Q: The target is a putative Se/S carrier protein-like domain-containing protein from Paenibacillaceae, and the binder is a nanobody.

Target: MEDSLVMAFDSTQQALRAEMLLEYADIENDMFPTPKEITAGCALSLQFPAAELEQVRQIVREEQVEIRGIFQNNQGRYELLVQPT

Starting nanobody: EVQLVESGGGLVQPGGSLRLSCAASGFLGILTYESWVRQAPGKGLEWIGRIKLSGRAKYNPSLKSLVTISRDNSKNTLYLQMNSLRAEDTATYYCAREELRFLDPAGGLFRIEDYWGQGTTVTVSS

Here is the predicted structure of the unmutated complex.
């Protein structure tokens, strides 16, 4: 259960685009409001399994998805794992 | 406003099949998923499954072999197909929708909004 990651976005359009790309790749994901620990703005995030990290990173790179980052949630503490694009 | 209206319930014989519909008026925010939930008389709510706008669905493992959730995006309508019905499938069936809504007054955060239909009753009886 705690083996999931959070991909945060500053752009709603990029969040929706990323959701579609993950669905196409058959990667489980859930969209939710970005935690305040990451940003206080009006932002969206996608939660996805940590095991899919390398495939998600490849999608972000190849499709030039603009992200705020990918974070690991350690009981409410969000640690940056993948830099903003 | 989002309105969800279920239909297609009624009396069906054991072993029969039934398709329920849930017509929606549109989106006010960002649709995350839609769900089917049922409540048998005198019992709590039982989650059947959920579907995303993409068409990808997840199911309660106990019901996965008996039900199929689908969506017709052109009609903004959600469906629940039920097969091999049994007396224990007698229940009121609800559709529900989760949207992420812009938090209007503050302008800073999305909030999660849940919408529910009124339910449609299915009775499985000889």
């Amino acid at each position: 259960m705690e083996d999931s990651l959070v991909m945060a976005f500053d752009s709603t359009q990029q969040a929706l685009r990323a959701e579609m790309l993950l669905e196409y790749a058959d990667i489980e994901n859930d969209m939710f409001p970005t935690p305040k620990e990451i940003t206080a703005g009006c932002a969206l995030s996608l939660q996805f399994p940590a095991a899919e990290l390398e495939q998600v990173r490849q999608i972000v790179r190849e499709e030039q998805v603009e992200i705020r980052g990918i974070f690991q949630n350690n009981q409410g503490r969000y640690e940056l794992l993948v830099q903003p694009t | 406003e989002v309105q969800l209206v279920e239909s297609g319930g009624g009396l069906v014989q054991p072993g029969g099949s039934l398709r329920l519909s849930c017509a929606a008026s549109g989106f006010l925010g960002i649709l995350t998923y839609e769900s089917w939930v049922r409540q048998a008389p005198g019992k709590g709510l039982e989650w059947i499954g959920r579907i995303k706008l993409s068409g990808r669905a997840k199911y309660n493992p106990s019901l996965k072999s008996l039900v199929t959730i689908s969506r017709d995006n052109s009609k903004n309508t959600l469906y629940l197909q039920m097969n091999s019905l049994r007396a224990e499938d007698t229940a009121t069936y609800y559709c529900a929708r989760e949207e992420l809504r812009f938090l209007d007054p503050a302008g800073g955060l999305f909030r999660i909004e849940d919408y529910w239909g009124q339910g449609t009753t299915v009775t499985v009886s000889s």

How does this design sit?

A: Its CDR2 loop faces an acidic patch. Numbering sequentially along each chain, binder Arg50 forms a salt bridge with target Asp30, Lys52 with target Glu19 and Glu23, Arg56 with target Glu23 and Asp26, and Lys58 with target Glu28. In CDR3, Leu100 rests against target Pro33, and Phe110 against target Cys42, Ala43 and Leu44. All structures and outcomes here come from computation rather than experiment.

Q: What does binder Arg56→His do?

A: Predicted affinity decreases relative to the parent sequence, meaning the best design so far. Histidine is shorter and mostly neutral, so it probably cannot replace arginine's salt bridges to target Glu23 and Asp26. The mutant has no reliable pose.

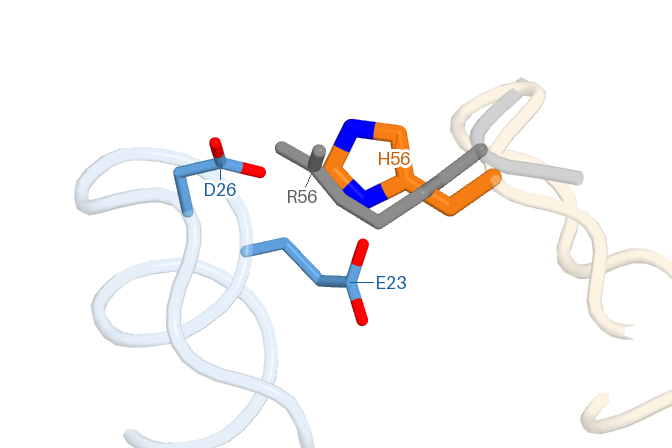
Arg56→His beside target Glu23 and Asp26, with the old side chain gray, the new one orange and target residues blue. Here and below, any dashes link polar atoms that lie close in one sampled model; a bond that most other predictions lack is treated as absent in the text.

Q: And Ile112→Phe, in CDR3?

A: The modelled interaction gets stronger. Isoleucine only grazes target Pro33, whereas phenylalanine lies against target Phe32, Pro33 and Leu44, suggesting that the larger ring covers this hydrophobic surface better. Binder Arg56 also gains contact with target Glu28, and Phe110 with target Thr12. This becomes the parent sequence.

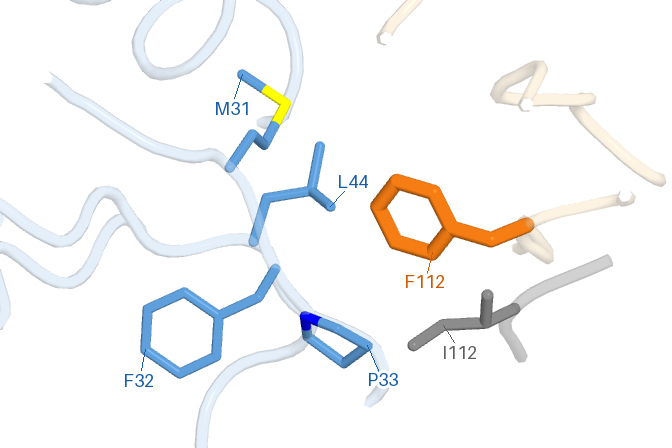
Ile112→Phe with target Met31, Phe32, Pro33 and Leu44.

Q: What about Tyr33→Ala, in CDR1?

A: It is predicted to be very damaging. Tyrosine leans on target Asp30 and hydrogen-bonds to both that residue and the backbone of target Met31. Alanine has neither ring nor hydroxyl, which may explain why no dependable pose emerges.

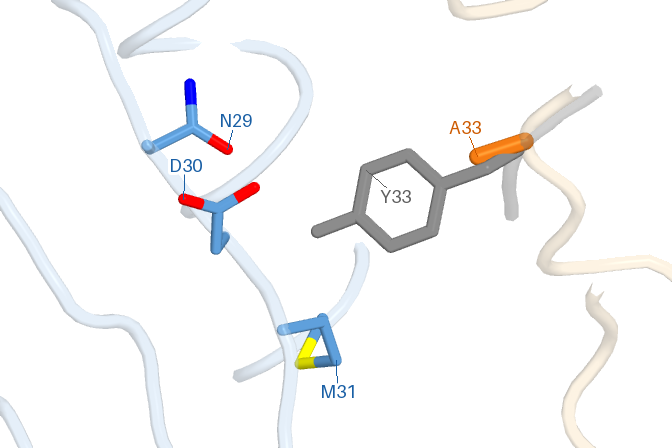
Tyr33→Ala near target Asn29, Asp30 and Met31.

Q: How does Phe110→Tyr fare?

A: The calculation disfavors it. The ring stays against target Cys42, Ala43 and Leu44, and a hydrogen bond forms to the Ala43 backbone. However, contact with target Thr12 disappears, and binder Leu100 loses target Leu44. The new bond apparently does not repay the lost packing.

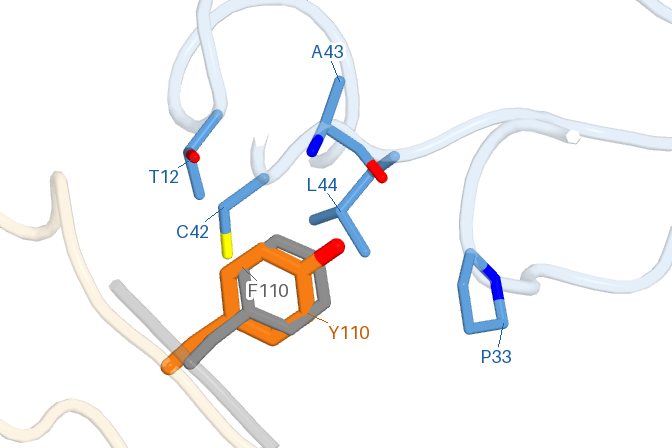
Phe110→Tyr among target Thr12, Cys42, Ala43 and Leu44.

Q: What happens with Lys52→Ser?

A: Predicted affinity decreases sharply. Lysine pairs with target Glu19 and Glu23 and hydrogen-bonds to target Asn29, including its backbone. The mutant cannot be placed confidently, plausibly because serine lacks both the charge and the reach.

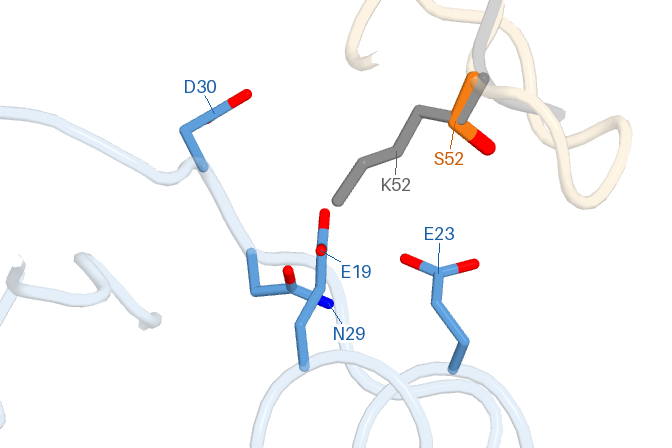
Lys52→Ser laid onto the parent's pose, near target Glu19, Glu23 and Asn29.

Q: And Lys52→Arg + Ala57→Val + Phe112→Ile?

A: The combination is strongly disfavored by the calculation, with no trustworthy pose. Arginine keeps the charge but may fit lysine's site poorly, valine enlarges a CDR2 residue with no steady target contact, and isoleucine undoes the earlier aromatic gain. Their effects cannot be separated.

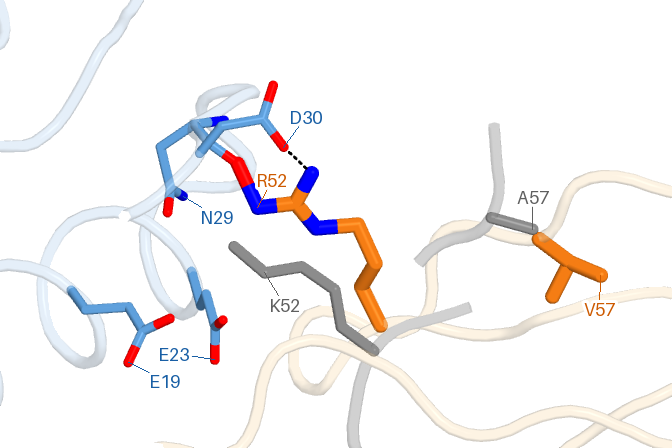
Lys52→Arg + Ala57→Val with target Glu19, Glu23, Asn29 and Asp30.

Q: What does Gly107→Tyr do in CDR3?

A: It is predicted to be tolerated, with about the same result, so the parent sequence stays. Glycine's backbone hydrogen bond to target Thr12 goes, tyrosine finds no lasting partner, and binder Tyr33 loses its contacts with target Asp30 and Met31. These losses do not explain the even outcome.

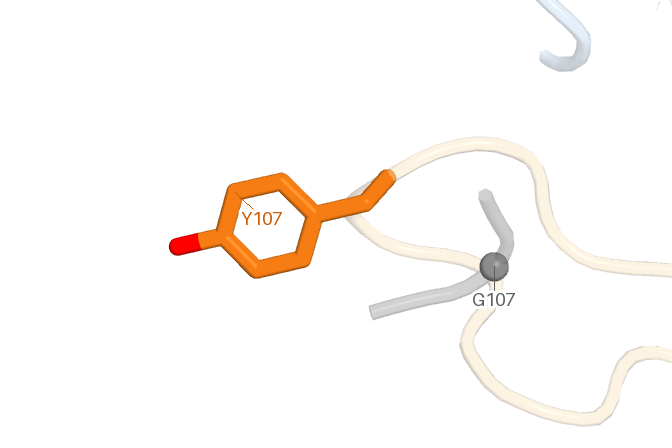
Gly107→Tyr, with the old binder laid onto the new pose.

Q: How about Ser54→Arg, in CDR2?

A: The modelled interaction gets weaker. Serine hydrogen-bonds to target Glu23, while arginine merely brushes target Glu23 and Tyr24. Binder Arg56 also loses its salt bridge to that glutamate, and binder Tyr33 its bond to target Met31. Fit seems to matter more here than extra positive charge.

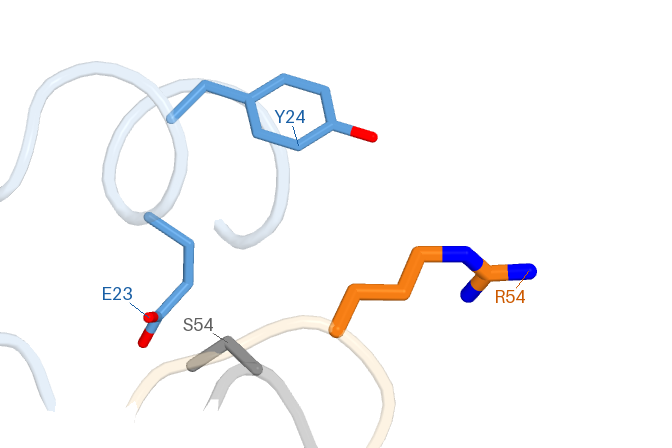
Ser54→Arg beside target Glu23 and Tyr24.

Q: What comes of Tyr33→His + Arg56→Asn + Phe110→Val?

A: Predicted affinity decreases greatly, and the placement is uncertain. The mutant replaces the tyrosine at target Asp30, the positive charge at target Glu23 and Asp26, and the ring at target Leu44. Any of these could contribute.

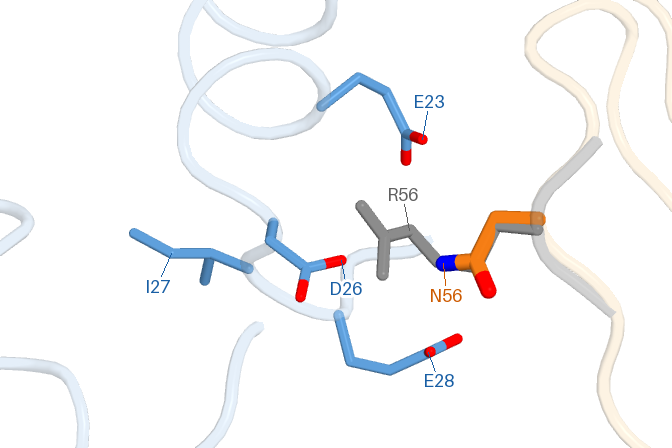
Arg56→Asn laid onto the parent's pose, near target Glu23, Asp26 and Glu28.

Q: And Ile30→Ser + Lys52→Ser + Gly107→Ser?

A: This is predicted to be severely damaging, leaving no convincing pose. In the parent sequence, CDR1 Ile30 skims target Leu16, and Gly107 bonds to target Thr12. Lys52→Ser alone causes a large predicted loss, so it could suffice, though its companions are not shown to be harmless.

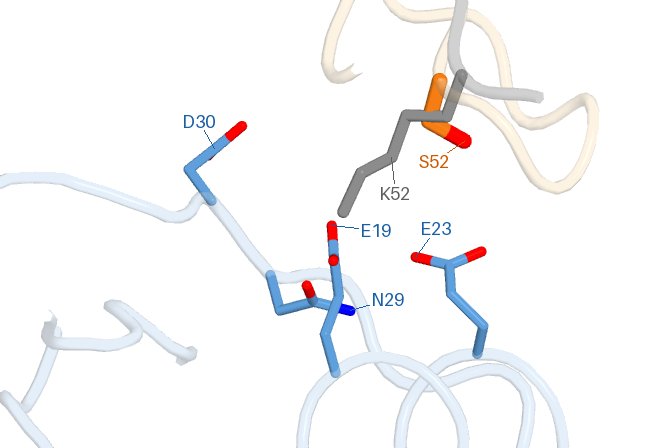
Lys52→Ser from this combination, overlaid on the parent's pose by target Glu19, Glu23 and Asn29.

Q: What about Lys52→Asn?

A: The modelled interaction becomes much weaker, again without a settled pose. Asparagine can donate hydrogen bonds, but being short and neutral, it presumably cannot stand in for lysine between target Glu19, Glu23 and Asn29.

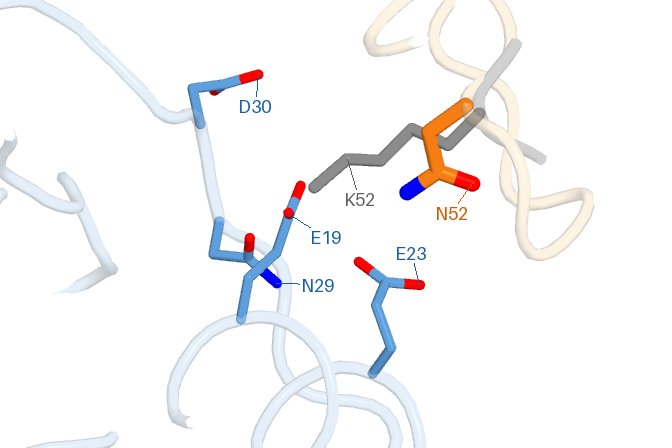
Lys52→Asn overlaid on the parent's pose, with target Glu19, Glu23 and Asn29.

Q: How does Leu100→Met fare?

A: Predicted affinity decreases. Both side chains touch target Leu44, but binder Phe110 loses contact with target Thr12. Branched leucine may support CDR3 better than flexible methionine, although the contacts offer only a partial explanation.

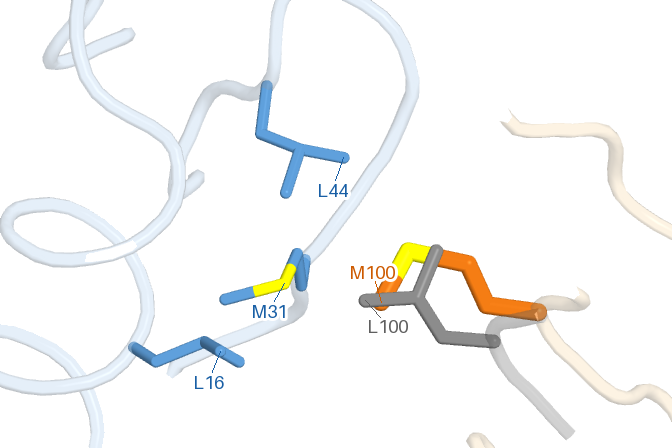
Leu100→Met near target Leu16, Met31 and Leu44.

Q: And Glu98→Arg, in CDR3?

A: The calculation favors it, and it joins the parent sequence. Neither residue contacts the target steadily. Elsewhere, binder Arg50 gains a hydrogen bond to the backbone of target Asn29, while Tyr33 loses its contacts with target Asp30. The benefit may be indirect, through loop shape or a charge better suited to an acidic target.

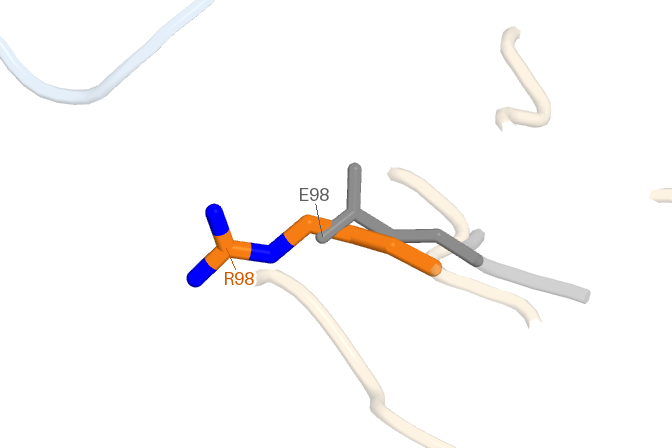
A close-up of Glu98→Arg.

Q: What does Ile30→Glu + Glu34→Asp + Phe102→Val do?

A: It is predicted to be advantageous, and all three are carried forward. In CDR1, position 30 gives up its faint touch on target Leu16, and position 34 has no regular partner before or after. In CDR3, Val102 keeps target Thr12 but releases target Leu16, which binder Leu31 now meets. Binder Tyr33 regains packing against target Asp30, while Gly107 and Phe110 lose target Thr12. This suggests repacking, with no single substitution earning the credit.

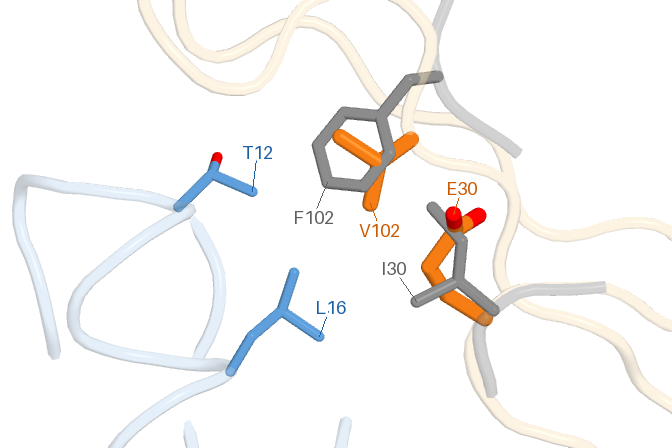
Ile30→Glu + Phe102→Val with target Thr12 and Leu16.

Q: What does Lys52→Ser do in this parent sequence?

A: Predicted affinity decreases steeply. Lysine here still pairs with target Glu23 and hydrogen-bonds to target Asn29. Serine yields no reliable pose, so the intervening changes apparently do not compensate for losing those links.

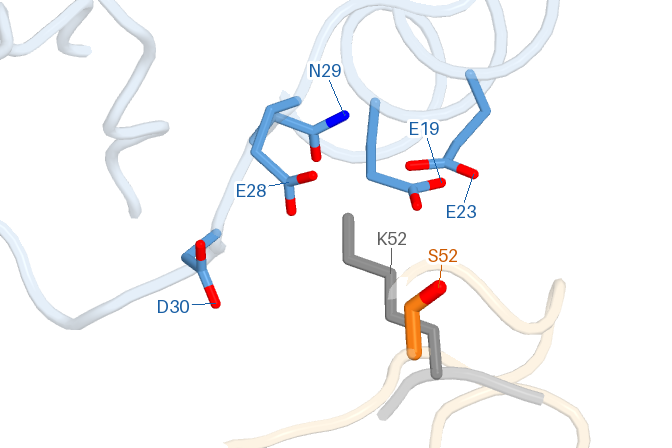
Lys52→Ser laid onto the current parent's pose, near target Glu23, Glu28 and Asn29.

Q: And Lys52→Asn in the same background?

A: The calculation strongly disfavors it. Asparagine does hydrogen-bond to target Glu23, but the salt bridge and the bonds to target Asn29 are gone. A neutral polar contact seems a poor replacement.

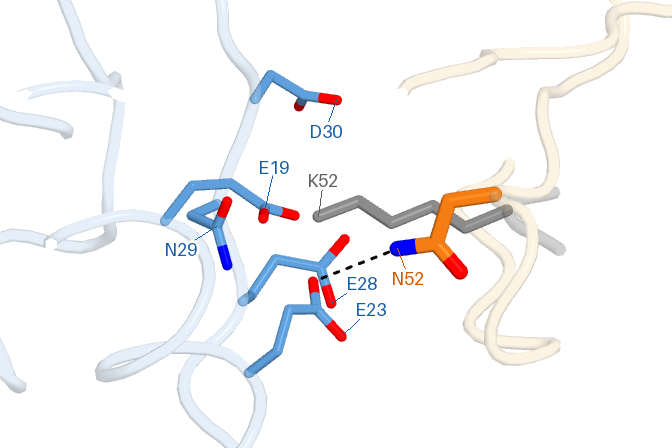
Lys52→Asn beside target Glu19, Glu23 and Asn29.

Q: What about Lys58→Glu?

A: The modelled interaction gets far weaker. Lysine, by now paired with target Asp30, gives way to a negative charge near target Glu28, probably causing repulsion. Binder Leu31 also loses target Glu19, and Tyr33 loses contacts with target Asp30 and Met31.

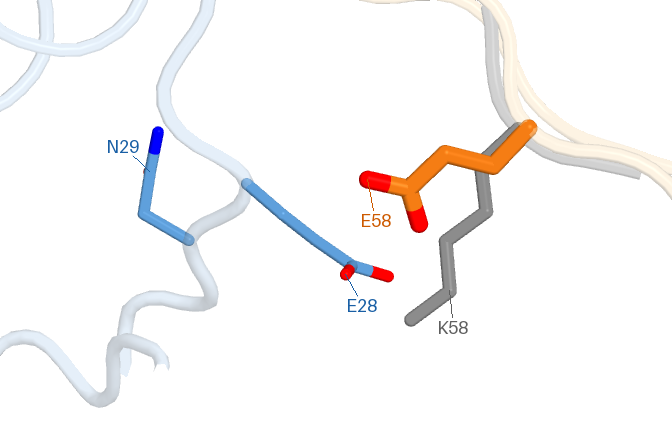
Lys58→Glu near target Glu28 and Asn29, with the old binder laid onto the new pose.

Q: Which design ranks best overall?

A: The one carrying Ile30→Glu + Glu34→Asp + Glu98→Arg + Phe102→Val + Ile112→Phe. The calculation favors it far above the start, with moderate confidence in its interface.

Its sequence: EVQLVESGGGLVQPGGSLRLSCAASGFLGELTYDSWVRQAPGKGLEWIGRIKLSGRAKYNPSLKSLVTISRDNSKNTLYLQMNSLRAEDTATYYCARRELRVLDPAGGLFRFEDYWGQGTTVTVSS

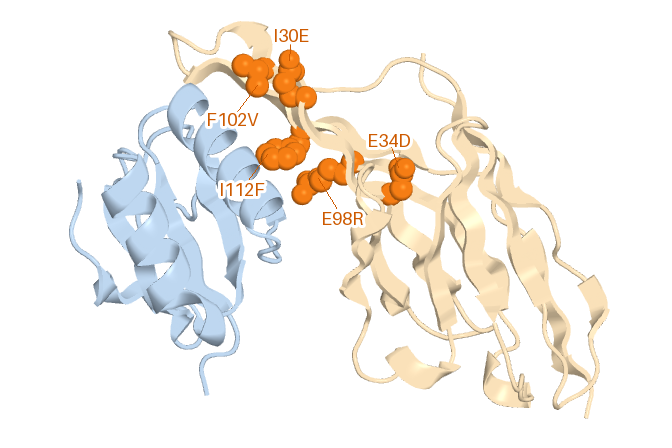
The whole final complex, with the target pale blue, the binder pale orange and side chains differing from the start as orange spheres.

Q: What does this target want from a binder?

A: The predictions favor long, positive CDR2 side chains facing target Glu23, Asp26, Glu28 and Asp30. Binder Lys52 has the most evidence, with Arg56 and Lys58 also supported; Arg50 forms salt bridges too, but is never varied. Among them, position 54 does better as a small, hydrogen-bonding serine than as arginine.

They also favor binder Tyr33 against target Asp30 and Met31, and a hydrophobic CDR3 face: Phe112 over target Met31, Phe32, Pro33 and Leu44, Phe110 over target Cys42 to Leu44, and Leu100 beside that same leucine. Binder Leu31, Val102 and Pro105 add packing on the target's helical residues. Arg98 is favored without steady contact, while Glu30, Asp34 and Val102 in the binder are supported only as a set.

The predictions argue against short neutral residues at binder position 52, histidine at 56, a negative charge at 58 and removing the ring at 33. Even conservative swaps, such as tyrosine at 110 or methionine at 100, are disfavored, so any substitution should be weighed against the neighboring contacts it may disturb.